# Side-chain changes in a nanobody directed at a DAPG hydrolase PhiG domain-containing protein

The site considered here, on a bacterial DAPG hydrolase PhiG domain-containing protein, poses a problem of mixed chemistry. Its helices and loops offer many nonpolar side chains, while its strands place charged groups right beside hydrophobic ones. A binder has to cover the oily surface without stripping water from polar groups and leaving them unpaired.

Target sequence: MKPRLLPERPHVGPLKSIDTARTTQTRTPHGQIVLTIEHETIKGVTPPMLQWWFEHIGDTMEHQGKSYPRYLLWHPRDHIHWALARPSPLGGARQGASFRIVEAFGANPAYLVDSVEYVEKLDEEGISLVRRELGMEIFRLEHRFGQVPGGASYRSRMAVGVASGWAGRWFNRLVLPRLFTDAMGAAWLTHNVEEVGLFEHLLPPLYPAVQMGAGAGA

Starting nanobody (VHH) sequence: EVQLLESGGGEVQPGGSLRLSCAASGFTVSSSFMSWYRQAPGKQREWVSIISPSGYTGYAESVKGRFTISRDNAKNTLYLQMSSLRAEDTAVYYCARNLSFGGFPGPPDFAYWGQGTLVTVKP

Structure prediction before any mutation:
Amino acid sequence: MKPRLLPERPHVGPLKSIDTARTTQTRTPHGQIVLTIEHETIKGVTPPMLQWWFEHIGDTMEHQGKSYPRYLLWHPRDHIHWALARPSPLGGARQGASFRIVEAFGANPAYLVDSVEYVEKLDEEGISLVRRELGMEIFRLEHRFGQVPGGASYRSRMAVGVASGWAGRWFNRLVLPRLFTDAMGAAWLTHNVEEVGLFEHLLPPLYPAVQMGAGAGA
Amino acid sequence: EVQLLESGGGEVQPGGSLRLSCAASGFTVSSSFMSWYRQAPGKQREWVSIISPSGYTGYAESVKGRFTISRDNAKNTLYLQMSSLRAEDTAVYYCARNLSFGGFPGPPDFAYWGQGTLVTVKP
Repeated sequence: MKPRLLPERPHVGPLKSIDTARTTQTRTPHGQIVLTIEHETIKGVTPPMLQWWFEHIGDTMEHQGKSYPRYLLWHPRDHIHWALARPSPLGGARQGASFRIVEAFGANPAYLVDSVEYVEKLDEEGISLVRRELGMEIFRLEHRFGQVPGGASYRSRMAVGVASGWAGRWFNRLVLPRLFTDAMGAAWLTHNVEEVGLFEHLLPPLYPAVQMGAGAGA
Repeated sequence: EVQLLESGGGEVQPGGSLRLSCAASGFTVSSSFMSWYRQAPGKQREWVSIISPSGYTGYAESVKGRFTISRDNAKNTLYLQMSSLRAEDTAVYYCARNLSFGGFPGPPDFAYWGQGTLVTVKP
């Protein structure tokens, strides 16, 4: 008896509404679908904390007296499973690793994602996740971090579709919108606003005070 | 050539059980998003269940806890174990291979379909 969707976890904070972010949907000249989000400032969070989160996402954390995988508390409704599919040459969940990501946007089984994505970039400036098929890039998700008064800026860009090739261009124009629908895009936008919005509740109490204030003491 | 062949339908009493099978050829079940749909008389086809390439499963609320999707990779076959059947479960059941893109399952209009197998639950 294994439910596909896990029971919803206790929330670490309120989920932000899509209305807190500025979003766009556009196309590249090659016809890829591009979704962008300019997130509301993540209060009390810094770019080093965001890098640290992704490098330690495979760990557990305590919440309300119980231990949970961090990934499952990051989105208490939609996240299902994270695994280190391939470690980085630098070790662990660093740049050059591959992440297995299993989730369902809005807890909707029709939006079940099961993907292995390459970590092309992971540093204080951001994270980039890429999927290639037959040598062609078909998916790219980028998050960019910045330092602003009171916290961190966080900008997201997802590109879906075949990035190159003549046949790829026709696929993107004629087939792709039926495979990656407006409804799926809207569900992802909501999902990503919600998960990023939880960082201000997750990271300040979790990020080791010793690392940030090693000379200041905690 | 992609082919999907459903079997195991039939007539059953309320509360009974059936196991549907879907023999696949022309592709590998374990590398695909695979789904079950059903269509009751006079109604639109509705989604029942899905299994991801990694084996994670999803169910429509109306069948959750009663139906189990599974697969046998060695036989390249998809299954739907149905239990606690109700009259409202009467339908033609279809096996489908979703066209996926980048880890996302495709919608029903981009699926390969079997011919269906009839399940009748007596009132």

All structures and binding effects described here are computed, not measured. Residues are numbered sequentially along each chain, without an antibody numbering scheme.

The starting design meets the target mainly through its second and third complementarity-determining regions, CDR2 and CDR3. Each mutant is built on and compared with the reference, meaning the best design up to that point.

## Gly58 to Phe

Changing binder Gly58 to Phe gives a large gain in predicted affinity. The glycine, in CDR2, only grazes target Pro109. The phenyl ring lies against target Leu5, Pro109 and Leu112, and binder Pro105 also comes into contact with target Leu112. The benefit probably comes from covering a nonpolar patch that glycine, lacking a side chain, leaves open. This mutant becomes the reference.

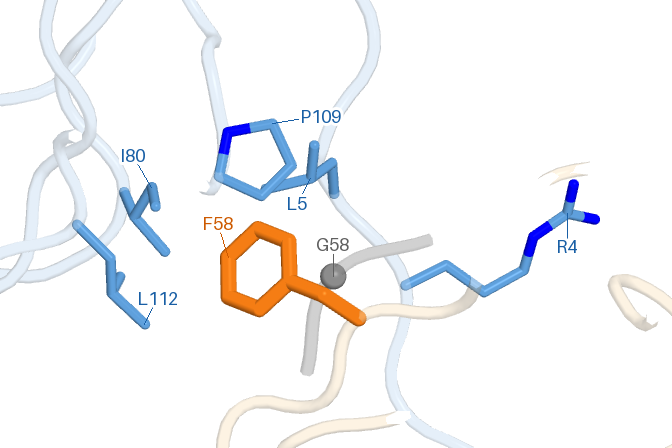
Gly58 to Phe, with the old residue in gray, the new side chain in orange and target Arg4, Leu5, Ile80, Pro109 and Leu112 in blue. Each close-up shows one of several predicted models, with close polar atoms joined by dashes; the discussion ignores those that don't recur across predictions.

## Phe104 to Arg

After the change of Phe104 to Arg in CDR3, the binder is predicted to bind far more loosely. The phenylalanine nestles among target Val113, Phe180 and Met184, whereas the mutant cannot be placed reliably on the target. A charged guanidinium group is costly to bury among such hydrophobic residues, which may account for the loss. Phe104 stays.

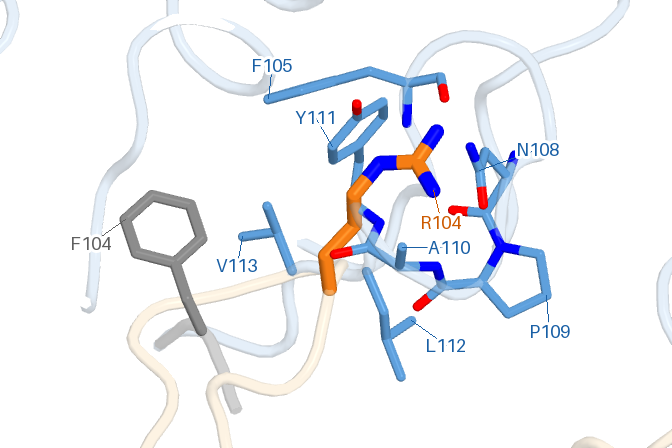
Phe104 to Arg, overlaid on the reference pose, near target Phe105, Pro109, Leu112 and Val113.

## Ser54 to His

The change of binder Ser54 to His is predicted to be strongly affinity-reducing. This CDR2 serine hydrogen-bonds to target Arg100 and Asp114, and its backbone also bonds to the aspartate. Histidine keeps these bonds and presses against both residues, so the contacts alone do not explain the result. The imidazole may be too bulky to sit comfortably between the charged groups. The reference keeps Ser54.

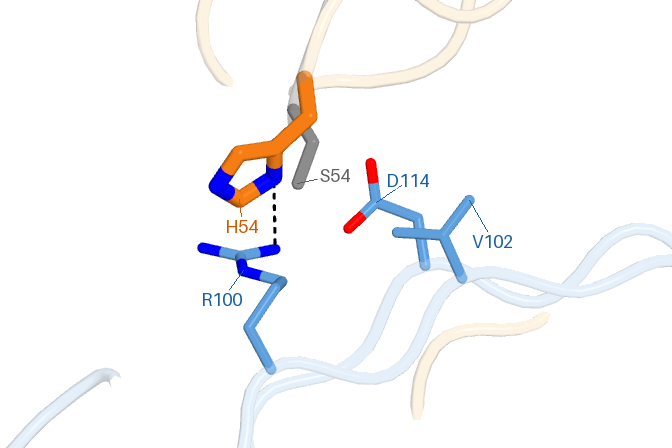
Ser54 to His, with target Arg100, Val102 and Asp114.

## Pro53 to Tyr

With binder Pro53 changed to Tyr, modelled binding deteriorates sharply. The proline, in CDR2, rests against target Asp114. Tyrosine preserves that contact and adds a hydrogen bond to the aspartate's backbone, so no lost interaction accounts for the decline. One possibility is that proline's constrained ring holds the turn that presents binder Ser52 and Ser54 to the target. The change is not adopted.

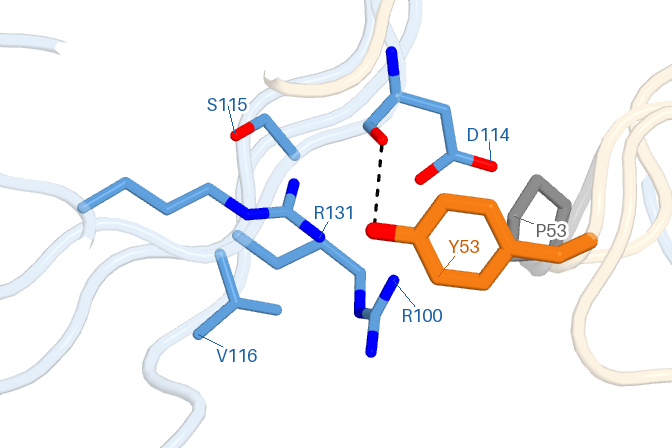
Pro53 to Tyr, with target Arg100, Asp114, Ser115, Val116 and Arg131.

## Tyr56 to Asn

The predicted affinity of the Tyr56 to Asn mutant comes out far behind that of the reference. The binder's CDR2 tyrosine covers target Ile80, His81 and Val102 and hydrogen-bonds to the histidine. With asparagine, no dependable bound arrangement emerges. A short polar amide is presumably a poor substitute for a broad ring on this largely nonpolar surface. Tyr56 is retained.

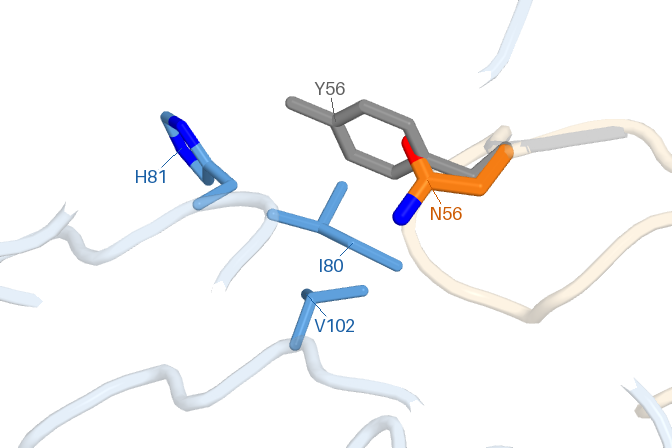
Tyr56 to Asn, overlaid on the reference pose, beside target Ile80, His81 and Val102.

## Gly103 to Ala

The expected effect on affinity of changing binder Gly103 to Ala is severely detrimental. This CDR3 glycine forms a main-chain hydrogen bond with the backbone of target Asp114, which lies in a strand. The alanine mutant's position on the target is uncertain, so its contacts cannot be read. Even a methyl group may crowd this close approach or disfavor a backbone shape that glycine adopts easily. Gly103 remains.

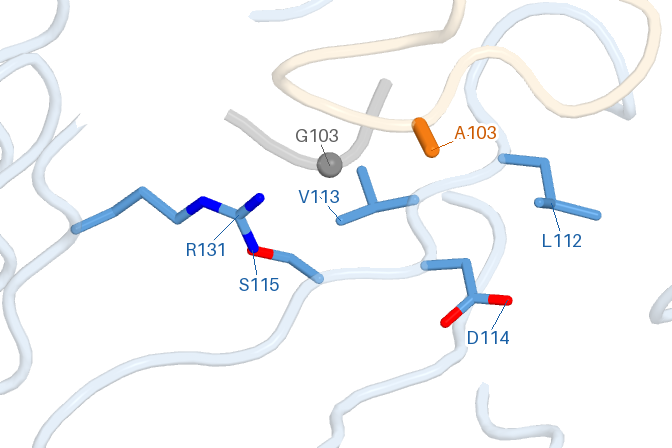
Gly103 to Ala, with target Leu112, Val113, Asp114, Ser115 and Arg131.

## Pro105 to Ala

Changing binder Pro105 to Ala gives a gain in predicted affinity. Both residues touch target Leu112 from CDR3, but alanine also makes a backbone-to-backbone hydrogen bond with it. Proline has no amide hydrogen to donate, so freeing this group plausibly lets the loop pair more fully with the target strand.

Elsewhere, binder Phe104 reaches target Phe139, while binder Ser54 loses its bond to target Arg100 and binder Phe110 loses contact with target Val175. Ala105 joins Phe58 in the reference.

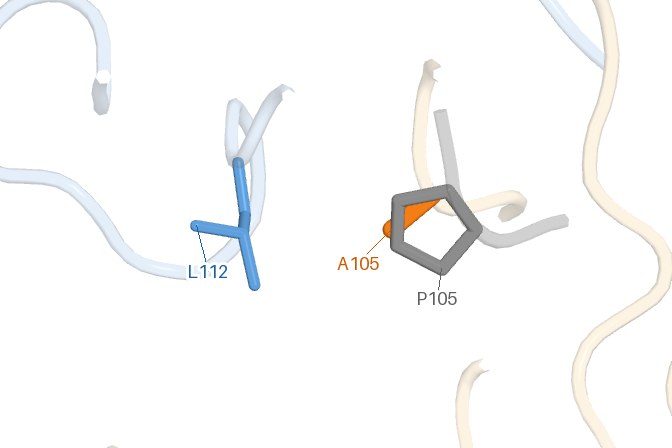
Pro105 to Ala, next to target Leu112.

## Leu99 to Phe

After the change of Leu99 to Phe in CDR3, the binder is expected to bind more tightly. Leucine and phenylalanine have the same partner, target Leu179, and the new contacts appear in CDR2, where binder Tyr56 now meets target Arg4 and Leu5. The larger, flatter side chain may cover its partner better or adjust how the nanobody sits, but the contacts do not settle the cause. Phe99 is carried forward with Phe58 and Ala105.

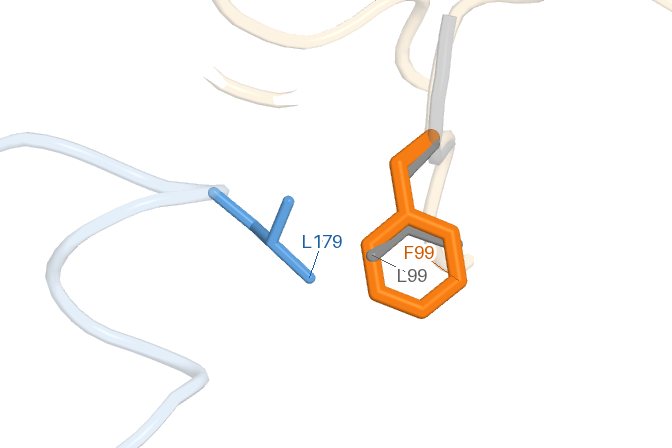
Leu99 to Phe, next to target Leu179.

## Phe104 to Thr

The change of binder Phe104 to Thr is computed to reduce affinity greatly. In the current reference, the ring occupies a pocket lined by target Phe105, Val113, Phe139, Val160, Phe180 and Met184. The threonine mutant yields no trustworthy model of the complex. Threonine is small and partly polar, and together with the arginine result its failure suggests that the pocket needs both bulk and hydrophobicity. The reference is unchanged.

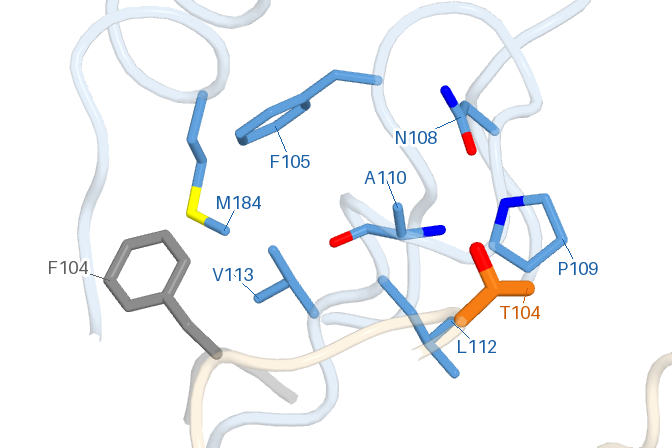
Phe104 to Thr, overlaid on the reference pose, near target Phe105, Leu112, Val113 and Met184.

## Ala105 to Val

With binder Ala105 changed to Val, predicted binding holds roughly steady. Valine keeps both the main-chain hydrogen bond and the packing with target Leu112, although binder Phe101 loses touch with target Leu179. This fits the idea that the position depends more on a free backbone amide, which alanine and valine share, than on extra side-chain surface. Ala105 stays in the reference.

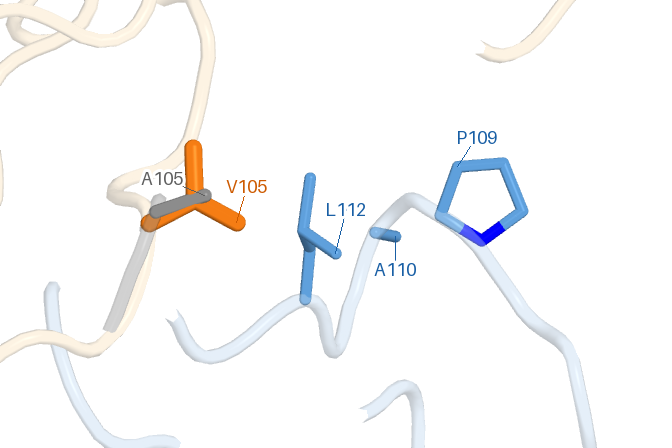
Ala105 to Val, with target Pro109, Ala110 and Leu112.

## Ser52 to Lys

Set against the reference, the Ser52 to Lys mutant comes out far behind in computed affinity. The binder's CDR2 serine sits against target Asp114 and hydrogen-bonds to it. Lysine could in principle form a salt bridge there, yet the mutant has no well-defined binding mode. Its long side chain probably cannot fit a space suited to a hydroxyl, however complementary the charge. Ser52 is kept.

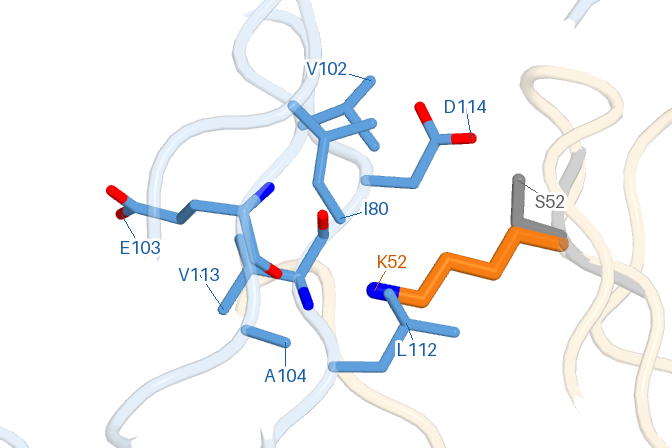
Ser52 to Lys, overlaid on the reference pose, near target Ile80, Val102, Leu112 and Asp114.

## Phe110 to Met

The predicted effect on affinity of changing binder Phe110 to Met is strongly detrimental. This CDR3 ring leans on Val175 and Leu179 in a helical part of the target. Methionine keeps the leucine contact but trades the valine for target Arg178, and binder Tyr56 loses its contacts with target Arg4 and Leu5. Both side chains are hydrophobic, so the shape and rigidity of the ring may be what matters. The reference retains Phe110.

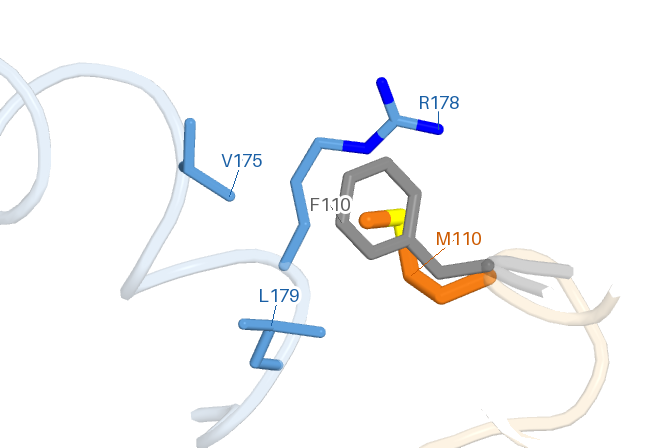
Phe110 to Met, with target Val175, Arg178 and Leu179.

## Tyr56 to Phe

Changing binder Tyr56 to Phe leaves predicted affinity about level. Either ring contacts target Pro3, Arg4, Leu5, Ile80, His81 and Val102, and only the hydrogen bond to the histidine disappears with the hydroxyl. That bond seems to add little, which suggests that the asparagine mutant suffers mainly from losing the ring. Tyr56 remains in the reference.

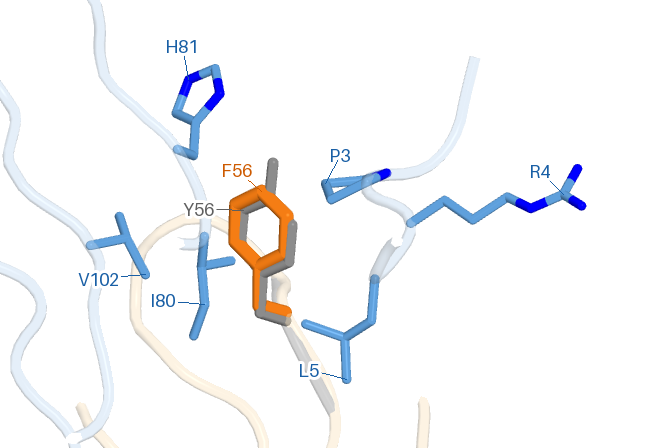
Tyr56 to Phe, with target Pro3, Arg4, Leu5, Ile80, His81 and Val102.

## Tyr56 to Pro

After the change of Tyr56 to Pro, the binder is predicted to bind more loosely. Proline still touches target Ile80 and Val102 but no longer reaches target Pro3, Arg4, Leu5 or His81, while binder Ser54 picks up a contact with target Arg100. Partial nonpolar coverage may explain why the loss is milder than with asparagine, although the two mutants have different references. The change is not carried forward.

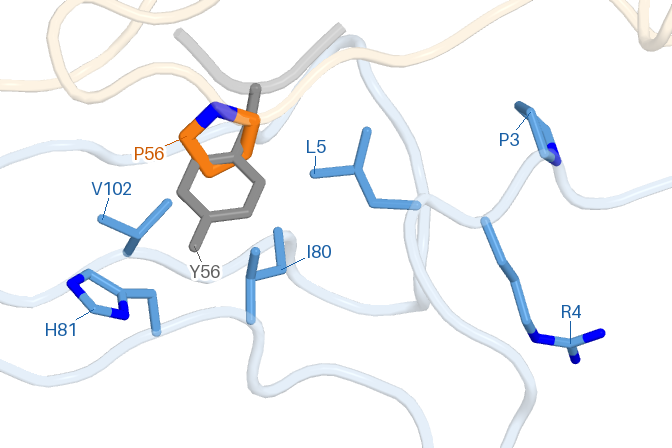
Tyr56 to Pro, with target Pro3, Arg4, Leu5, Ile80, His81 and Val102.

## Gly103 to Phe

The change of binder Gly103 to Phe is modelled as strongly affinity-reducing. The main-chain bond to target Asp114 survives, and the ring meets target Ser115, Phe139 and Val160. The backbone of binder Gly102 also gains a bond to target Arg131, and binder Phe104 exchanges target Phe105 for target Leu179. Binder Phe101 loses that leucine, and binder Tyr56 loses target Arg4.

The added ring may displace neighbors that are already well seated. Since alanine also fares badly, the simplest inference is that this position needs glycine's small size or conformational freedom. Gly103 is retained.

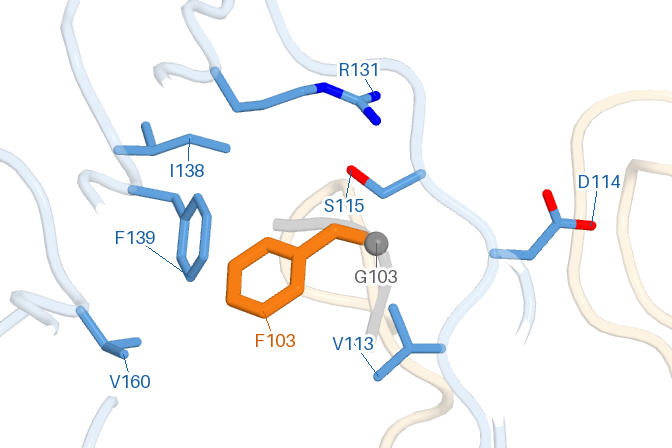
Gly103 to Phe, with target Asp114, Ser115, Arg131, Phe139 and Val160.

## The final design

The best design overall combines Gly58 to Phe, Leu99 to Phe and Pro105 to Ala. It is predicted to bind far better than the starting design, and its interface is modelled with confidence.

Final sequence: EVQLLESGGGEVQPGGSLRLSCAASGFTVSSSFMSWYRQAPGKQREWVSIISPSGYTFYAESVKGRFTISRDNAKNTLYLQMSSLRAEDTAVYYCARNFSFGGFAGPPDFAYWGQGTLVTVKP

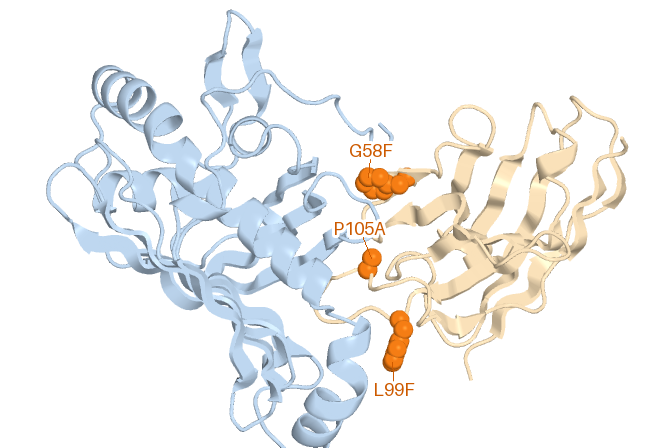
The whole final complex, with the target in pale blue, the binder in pale orange and the side chains that differ from the start as orange spheres.

## What this target wants from a binder

The predictions favor aromatic side chains on the target's nonpolar patches. In CDR3, binder Phe104 fills a hydrophobic pocket, while Phe99 and Phe110 cover the helical surface at target Leu179. Binder Phe101 also packs broadly, although no mutant tests it. In CDR2, Phe58 covers target Leu5, Ile80, Pro109 and Leu112, and binder position 56 is served about equally by Tyr or Phe.

Along the target strand bearing Leu112 and Asp114, the predictions favor compact residues and backbone pairing. Binder Ser52, Pro53 and Ser54 fit around the aspartate, and binder Gly103 bonds to its main chain. Ala or Val at binder position 105 extends the pairing to the leucine.

The changes to avoid in the binder are bulkier residues at 52 to 54, a side chain at 103, proline at 105, polar or charged residues at 104, and loss of the aromatic ring at 56 or 110. Extra contacts or a complementary charge do not by themselves improve predicted binding at this site.